Nanobody variants against an RNA 2',3'-cyclic phosphodiesterase

Target, RNA 2',3'-cyclic phosphodiesterase from the Terrabacteria group: MRLFVAINFDQNVKDYLSEVQALVRSTAFKGNYTLYDNFHLTLRFLGEFPEGEVDTFCDCLDELACDAKPFTIRIGDINSFNRKDKHIVYVDVTENKEELYKLAKKLNEIIDKTIEVEDKTPFKPHITIGREVVFKNMQTALNVAPYPHPILVNEVSLMLSSRNKHNVLTYTPLYTVRLGEE

Starting nanobody, numbered sequentially along the chain: QVQLVESGGGSVQAGGSLRLSCAASGTISNLKLMGWFRQAPGKEREGVAALNLVVDFAYYADSVKGRFTVSLDNAKNTVYLQMNSLKPEDTALYYCAATASTNGRWNRLKSYDYWGQGTQVTVSA

Predicted complex (target, then binder):
Amino acid sequence: MRLFVAINFDQNVKDYLSEVQALVRSTAFKGNYTLYDNFHLTLRFLGEFPEGEVDTFCDCLDELACDAKPFTIRIGDINSFNRKDKHIVYVDVTENKEELYKLAKKLNEIIDKTIEVEDKTPFKPHITIGREVVFKNMQTALNVAPYPHPILVNEVSLMLSSRNKHNVLTYTPLYTVRLGEE
Amino acid sequence: QVQLVESGGGSVQAGGSLRLSCAASGTISNLKLMGWFRQAPGKEREGVAALNLVVDFAYYADSVKGRFTVSLDNAKNTVYLQMNSLKPEDTALYYCAATASTNGRWNRLKSYDYWGQGTQVTVSA
């Protein structure tokens, strides 16, 4: 099972992300754009694990929920990671990024003392909206209004990455914890 | 409201097999998880197996892995527990449970909103 730990968003946030994505799409020749239901903020990639290890990660999330408190963030700004001529385009976190770093650090400490995970990619808070994006004009500035509300971060989910019966990449929550619960 | 009705319990010799059924009715379209719990005399109710209804995978307690199999018949809205290689320690009252939430853990009682009445399984030495 291909697993990761993430923060998910409500419909209002996903509608905003979809609008930003549409603007990016209009400025590009092609790209692999994140499906509406797949918008998320990854806290930790885990990789491939047998079904029997799902409970181990659930235990890690239970411990995280006891140690971490809810907080708010704000999102906005379009940014990208350049990989040759193809871009990973994302919406950035513009306020309270430090609370996300603290949460990710707590999560990593709990996981790393419990089970060996090969992926050591440093945490960088971002919300991917497109991959392999090829811009029509590399100098085009994209201006979007930031999302106008604070976003409550009070839940963390263990996610399954799989393909459905139509071969569509799908991210499915397997287990969700609420932060600050004992 | 969701109603769950278990069936298929009974008495069997050690090494034998039984298949439990849990028929679900009512507002079942939003269920995310259905599972089996059991309670032996003098013990707490414990999770046995569960099926994620959104993706095709199952959870099992370590004590039943390789012996029990949970499955779904979508046409009948029925979850089955196939119990093979039964042992005396599998003797218990078996309950079906369901929830529409992803906030619950598959083996935690409080994760489930709907419960059946239970069906008795007795395994003799």

Every structure and binding outcome here comes from a computed prediction, and none is measured.

Applied to the starting nanobody, F57Y+N103E is predicted to be detrimental to binding. Binder F57, in CDR2, originally rests against target M1, E51 and L174, and binder N103, in CDR3, against target T176. The variant has no reliable pose, so contacts cannot show whether the added hydroxyl or the negative charge matters. The start remains the working design.

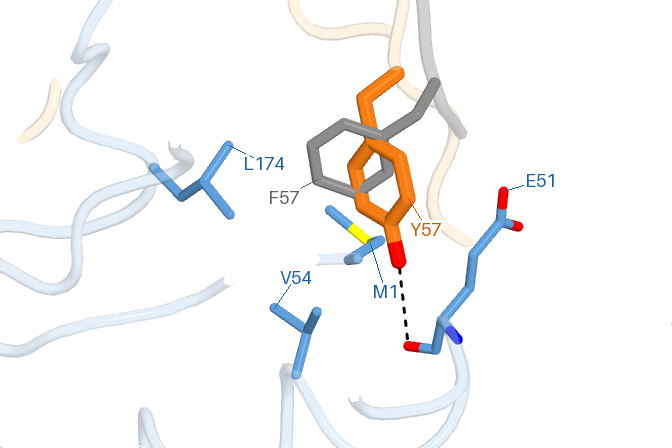
F57Y, with the old side chain gray, the new one orange, and target M1, E51, V54 and L174 blue. Here and below, any dashes link polar atoms that lie close in one sampled model; only those that persist from model to model count as bonds in the text.

With F57Y+R108H, predicted binding gets worse, and the variant is dropped. Its placement is uncertain, but a mostly neutral histidine probably gives up the salt bridge from binder R108 in CDR3 to target D62. F57Y, shared with the previous variant, is also suspect, though not isolated.

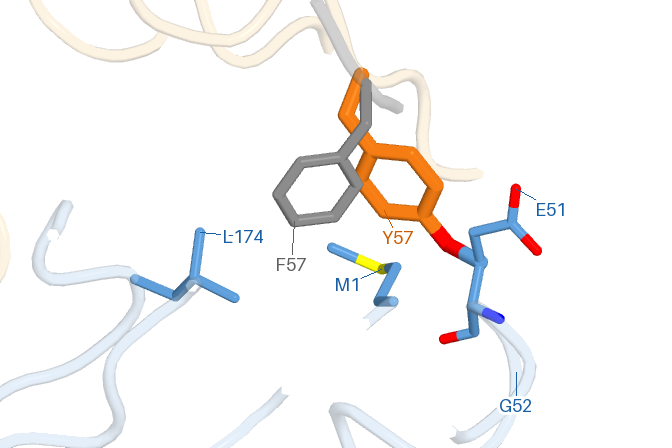
F57Y beside target M1, E51, G52 and L174.

The Y59H+N103H variant is expected to show stronger binding than the working design. In CDR2, binder Y59 lies against target V54, whereas H59 only grazes V54 and D55. Binder H103 keeps the contact with target T176, reaches R178 and hydrogen-bonds to E155. The ring's wider reach across these strands may explain the gain, though the edits are not separated. Both enter the working design.

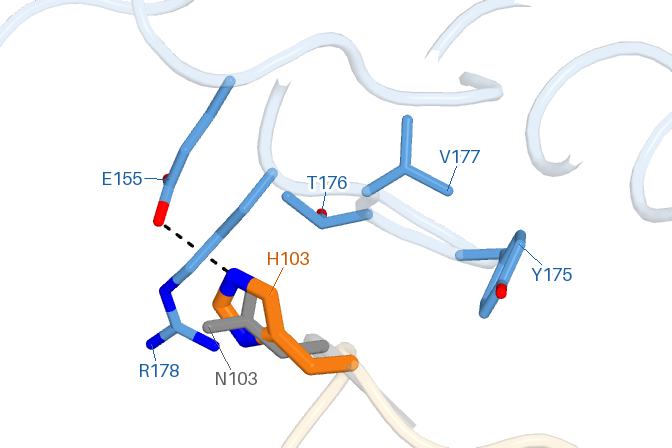
N103H among target E155, Y175, T176, V177 and R178.

In the model, H103E+R108V engages the target far less strongly than the working design, which stays unchanged. No dependable pose emerges. Glutamate plausibly repels target E155, the hydrogen-bond partner of binder H103, and valine cannot replace arginine's salt bridge to target D62.

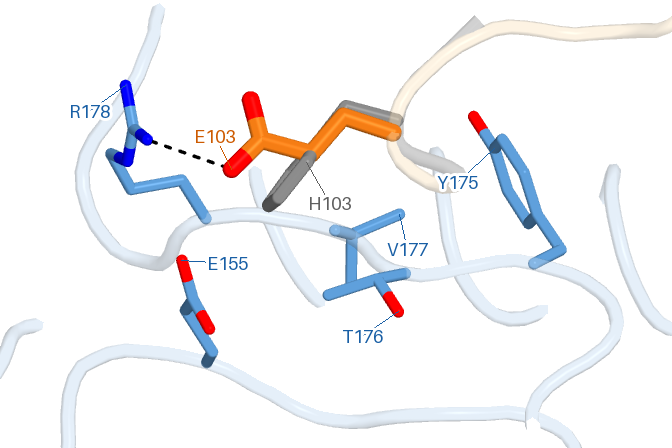
H103E among target E155, Y175, T176, V177 and R178.

Against the working design, F57R+H59Q loses heavily on predicted affinity and is discarded. Binder F57 currently covers target M1, E51 and V54, while binder H59 makes little contact. The new contacts are unresolved, but arginine may suit this partly nonpolar patch poorly, despite the nearby glutamate.

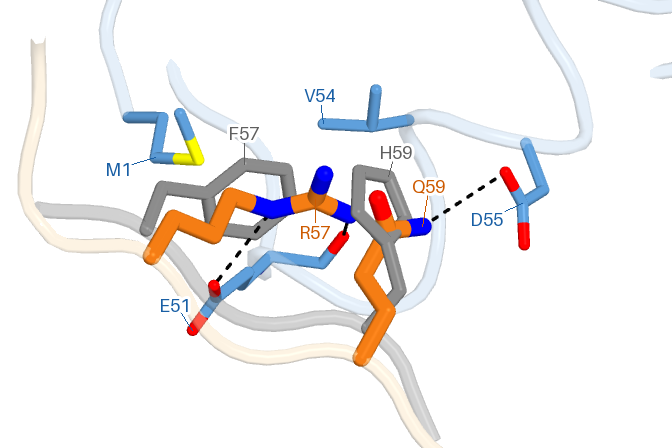
F57R+H59Q with target M1, E51, V54 and D55.

Applied to the working design, V55L+T102R is predicted to be very detrimental to binding and is not kept. Binder V55 in CDR2 sits against target L160 and T172. Binder T102 in CDR3 hydrogen-bonds to target T176, both between backbones and through a side chain. The larger replacements may crowd these sites, though there is no trustworthy pose to check.

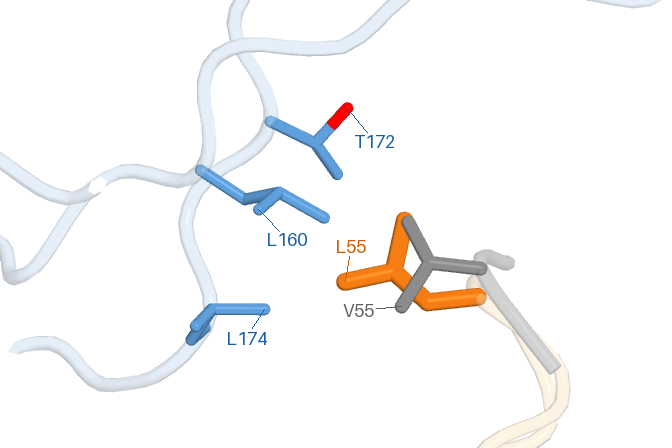
V55L near target L160, T172 and L174.

With N52K+A58Y, modelled binding gets much worse, so the working design stands. Binder N52 and A58, both in CDR2, only brush target L174 and E51, respectively. The variant cannot be placed reliably, and such faint contacts do not explain the loss.

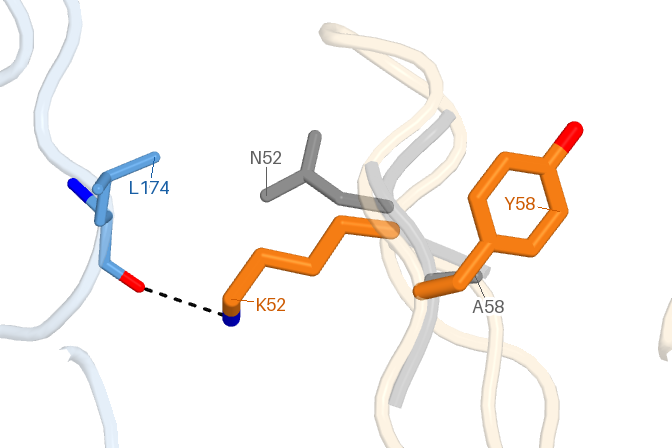
N52K+A58Y with target L174.

The V55K+G104R variant is expected to bind far more weakly than the working design and is set aside. Binder G104, in CDR3, lies at the edge of target Y175. The new geometry is uncertain, but arginine may strain the loop there, and lysine may bury a charge where binder V55 meets target L160 and T172.

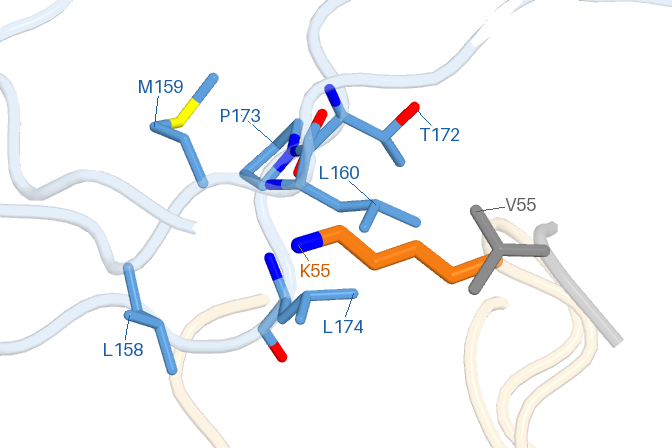
V55K laid onto the working design's pose, with target L158, M159, L160, T172, P173 and L174.

V55I+G104K is computed to engage the target much less strongly than the working design and is also dropped. Isoleucine preserves valine's nonpolar, branched character, yet no convincing pose results. Either space beside target L160 and T172 is tight, or the binder's loop tolerates a long side chain at 104 poorly; both could be true.

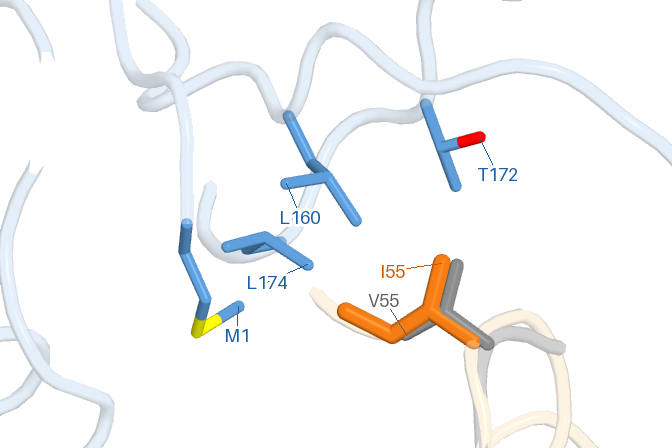
V55I laid onto the working design's pose, with target M1, L160, T172 and L174.

Against the working design, F57L+T102V wins on predicted affinity. Binder L57 covers target M1, E51 and V54 as phenylalanine does, so an aromatic ring seems unnecessary. Binder V102 retains the backbone hydrogen bond to target T176 and trades the side-chain bond for packing, with a methyl replacing threonine's hydroxyl. Next door, binder H103 gains hydrogen bonds to target R178 and the T176 backbone, suggesting a better-seated loop. Neither edit can be credited alone, and both are carried forward.

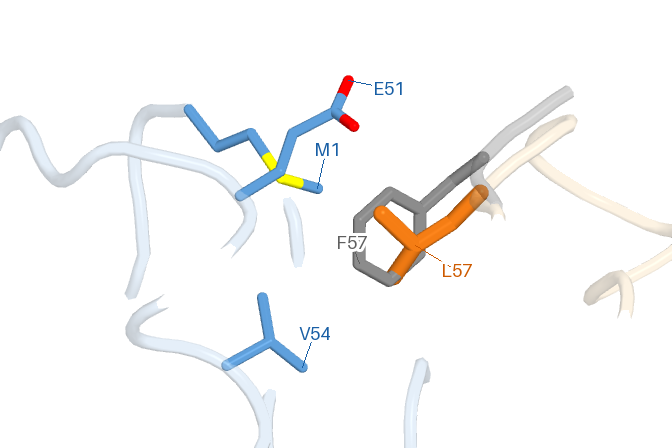
F57L against target M1, E51 and V54.

Applied to this updated binder, H103N+R105M is predicted to harm binding severely and is rejected. In CDR3, binder R105 forms salt bridges with target D55, D59 and D62 and lies against C58 and Y175. The variant has no clear pose, but uncharged methionine cannot pair with that acidic helical surface, and asparagine probably loses histidine's reach to target E155 and R178.

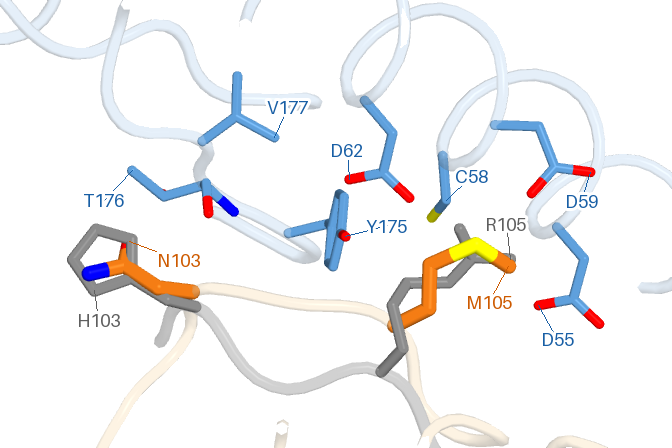
H103N+R105M with target D55, C58, D59, D62, Y175, T176 and V177.

With G104I+W106Y, computed binding gets far worse, and neither edit is kept. Binder W106, in CDR3, hydrogen-bonds to target D55. Tyrosine holds its donor in a different place and may miss that partner, while isoleucine may crowd the loop near target Y175. The model cannot settle the new contacts.

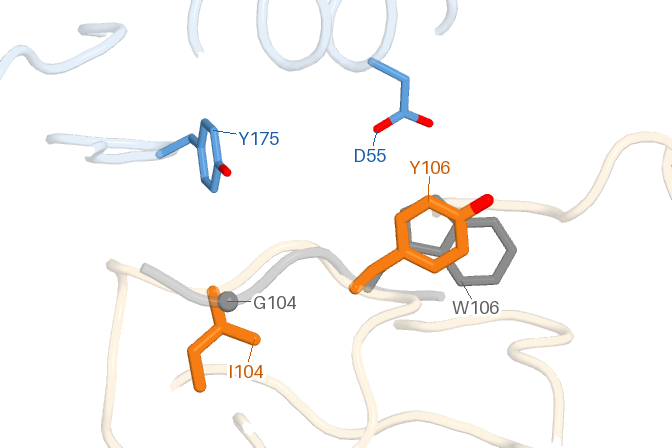
G104I+W106Y near target D55 and Y175.

The H103T+G104A variant is expected to show weaker binding than the working design. Binder T103 still touches target T176 but lacks histidine's hydrogen bonds to E155, R178 and the T176 backbone. Binder A104, like glycine, only skims target Y175. New hydrogen bonds from binder H59 to target D55 and from binder R105 to that residue's backbone apparently do not compensate. The working design is unchanged.

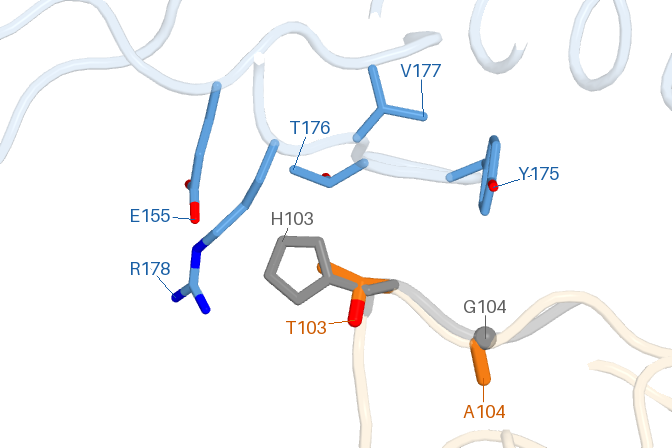
H103T+G104A among target E155, Y175, T176, V177 and R178.

K32F+L53V is predicted to engage the target more strongly than the working design. In CDR1, binder K32 has no lasting target contact, whereas F32 rests on target L174. Binder position 53, in CDR2, makes no consistent contact with either side chain. The added nonpolar packing is a plausible cause, though L53V could act indirectly. Both edits join the working design.

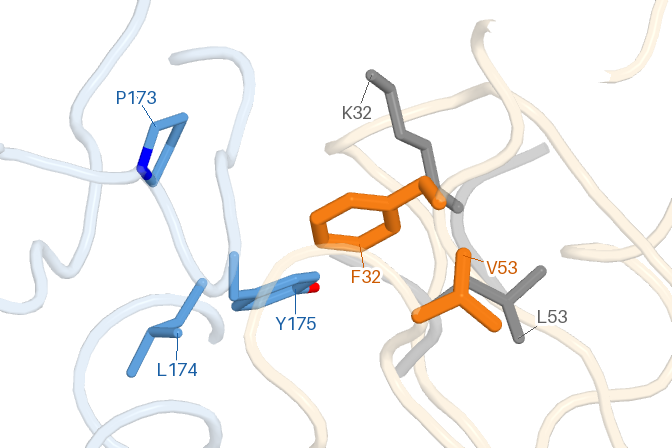
K32F+L53V with target P173, L174 and Y175.

Against the working design, L57R+W106R loses by a wide margin on predicted affinity and is discarded. Arginine replaces both the leucine on target M1, E51 and V54 and the tryptophan bonded to target D55. Without a credible pose the cause is unclear, but placing positive charges near these acids appears insufficient.

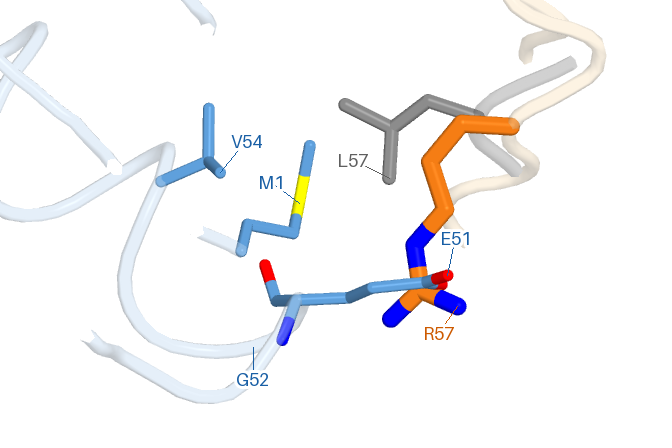
L57R laid onto the working design's pose, with target M1, E51, G52 and V54.

The best design overall carries K32F+L53V+F57L+Y59H+T102V+N103H. It is predicted to bind far better than the start, with a confidently modelled interface.

Final sequence: QVQLVESGGGSVQAGGSLRLSCAASGTISNLFLMGWFRQAPGKEREGVAALNVVVDLAHYADSVKGRFTVSLDNAKNTVYLQMNSLKPEDTALYYCAATASVHGRWNRLKSYDYWGQGTQVTVSA

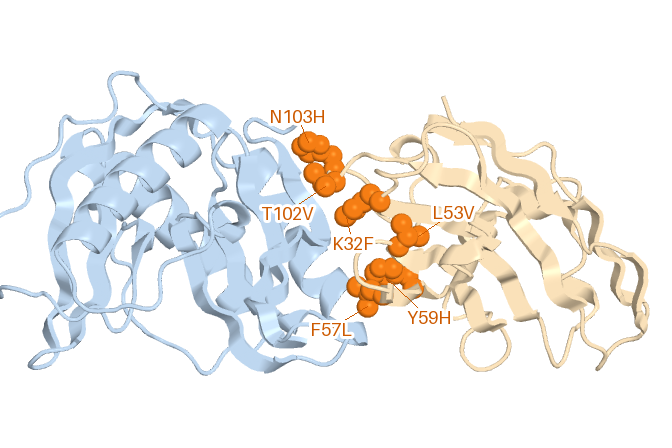
The whole final complex, with the target pale blue, the binder pale orange and side chains that differ from the start as orange spheres.

The predictions favor a binder whose CDR3 spans the target's acidic helical surface and neighboring strands. On the helical side, they favor binder R105 against target D55, D59 and D62, binder R108 paired with target D62, and binder W106 donating a hydrogen bond to target D55. On the strand side, they favor a compact valine at binder 102, backbone-paired with target T176, and histidine at binder 103 to reach target E155 and R178.

Around that loop, the preferred side chains are nonpolar: binder F32 on target L174, binder V55 on target L160, T172 and L174, and binder L57 on target M1, E51 and V54. Binder V53 and H59 accompany gains but have no clear interface role.

Predicted binding falls in variants that replace binder R105, W106 or R108, enlarge V55 or G104, put tyrosine or arginine at 57 or arginine at 102, or exchange H103 for glutamate or a shorter polar residue. Because every variant pairs two edits, these preferences for individual positions remain inferences.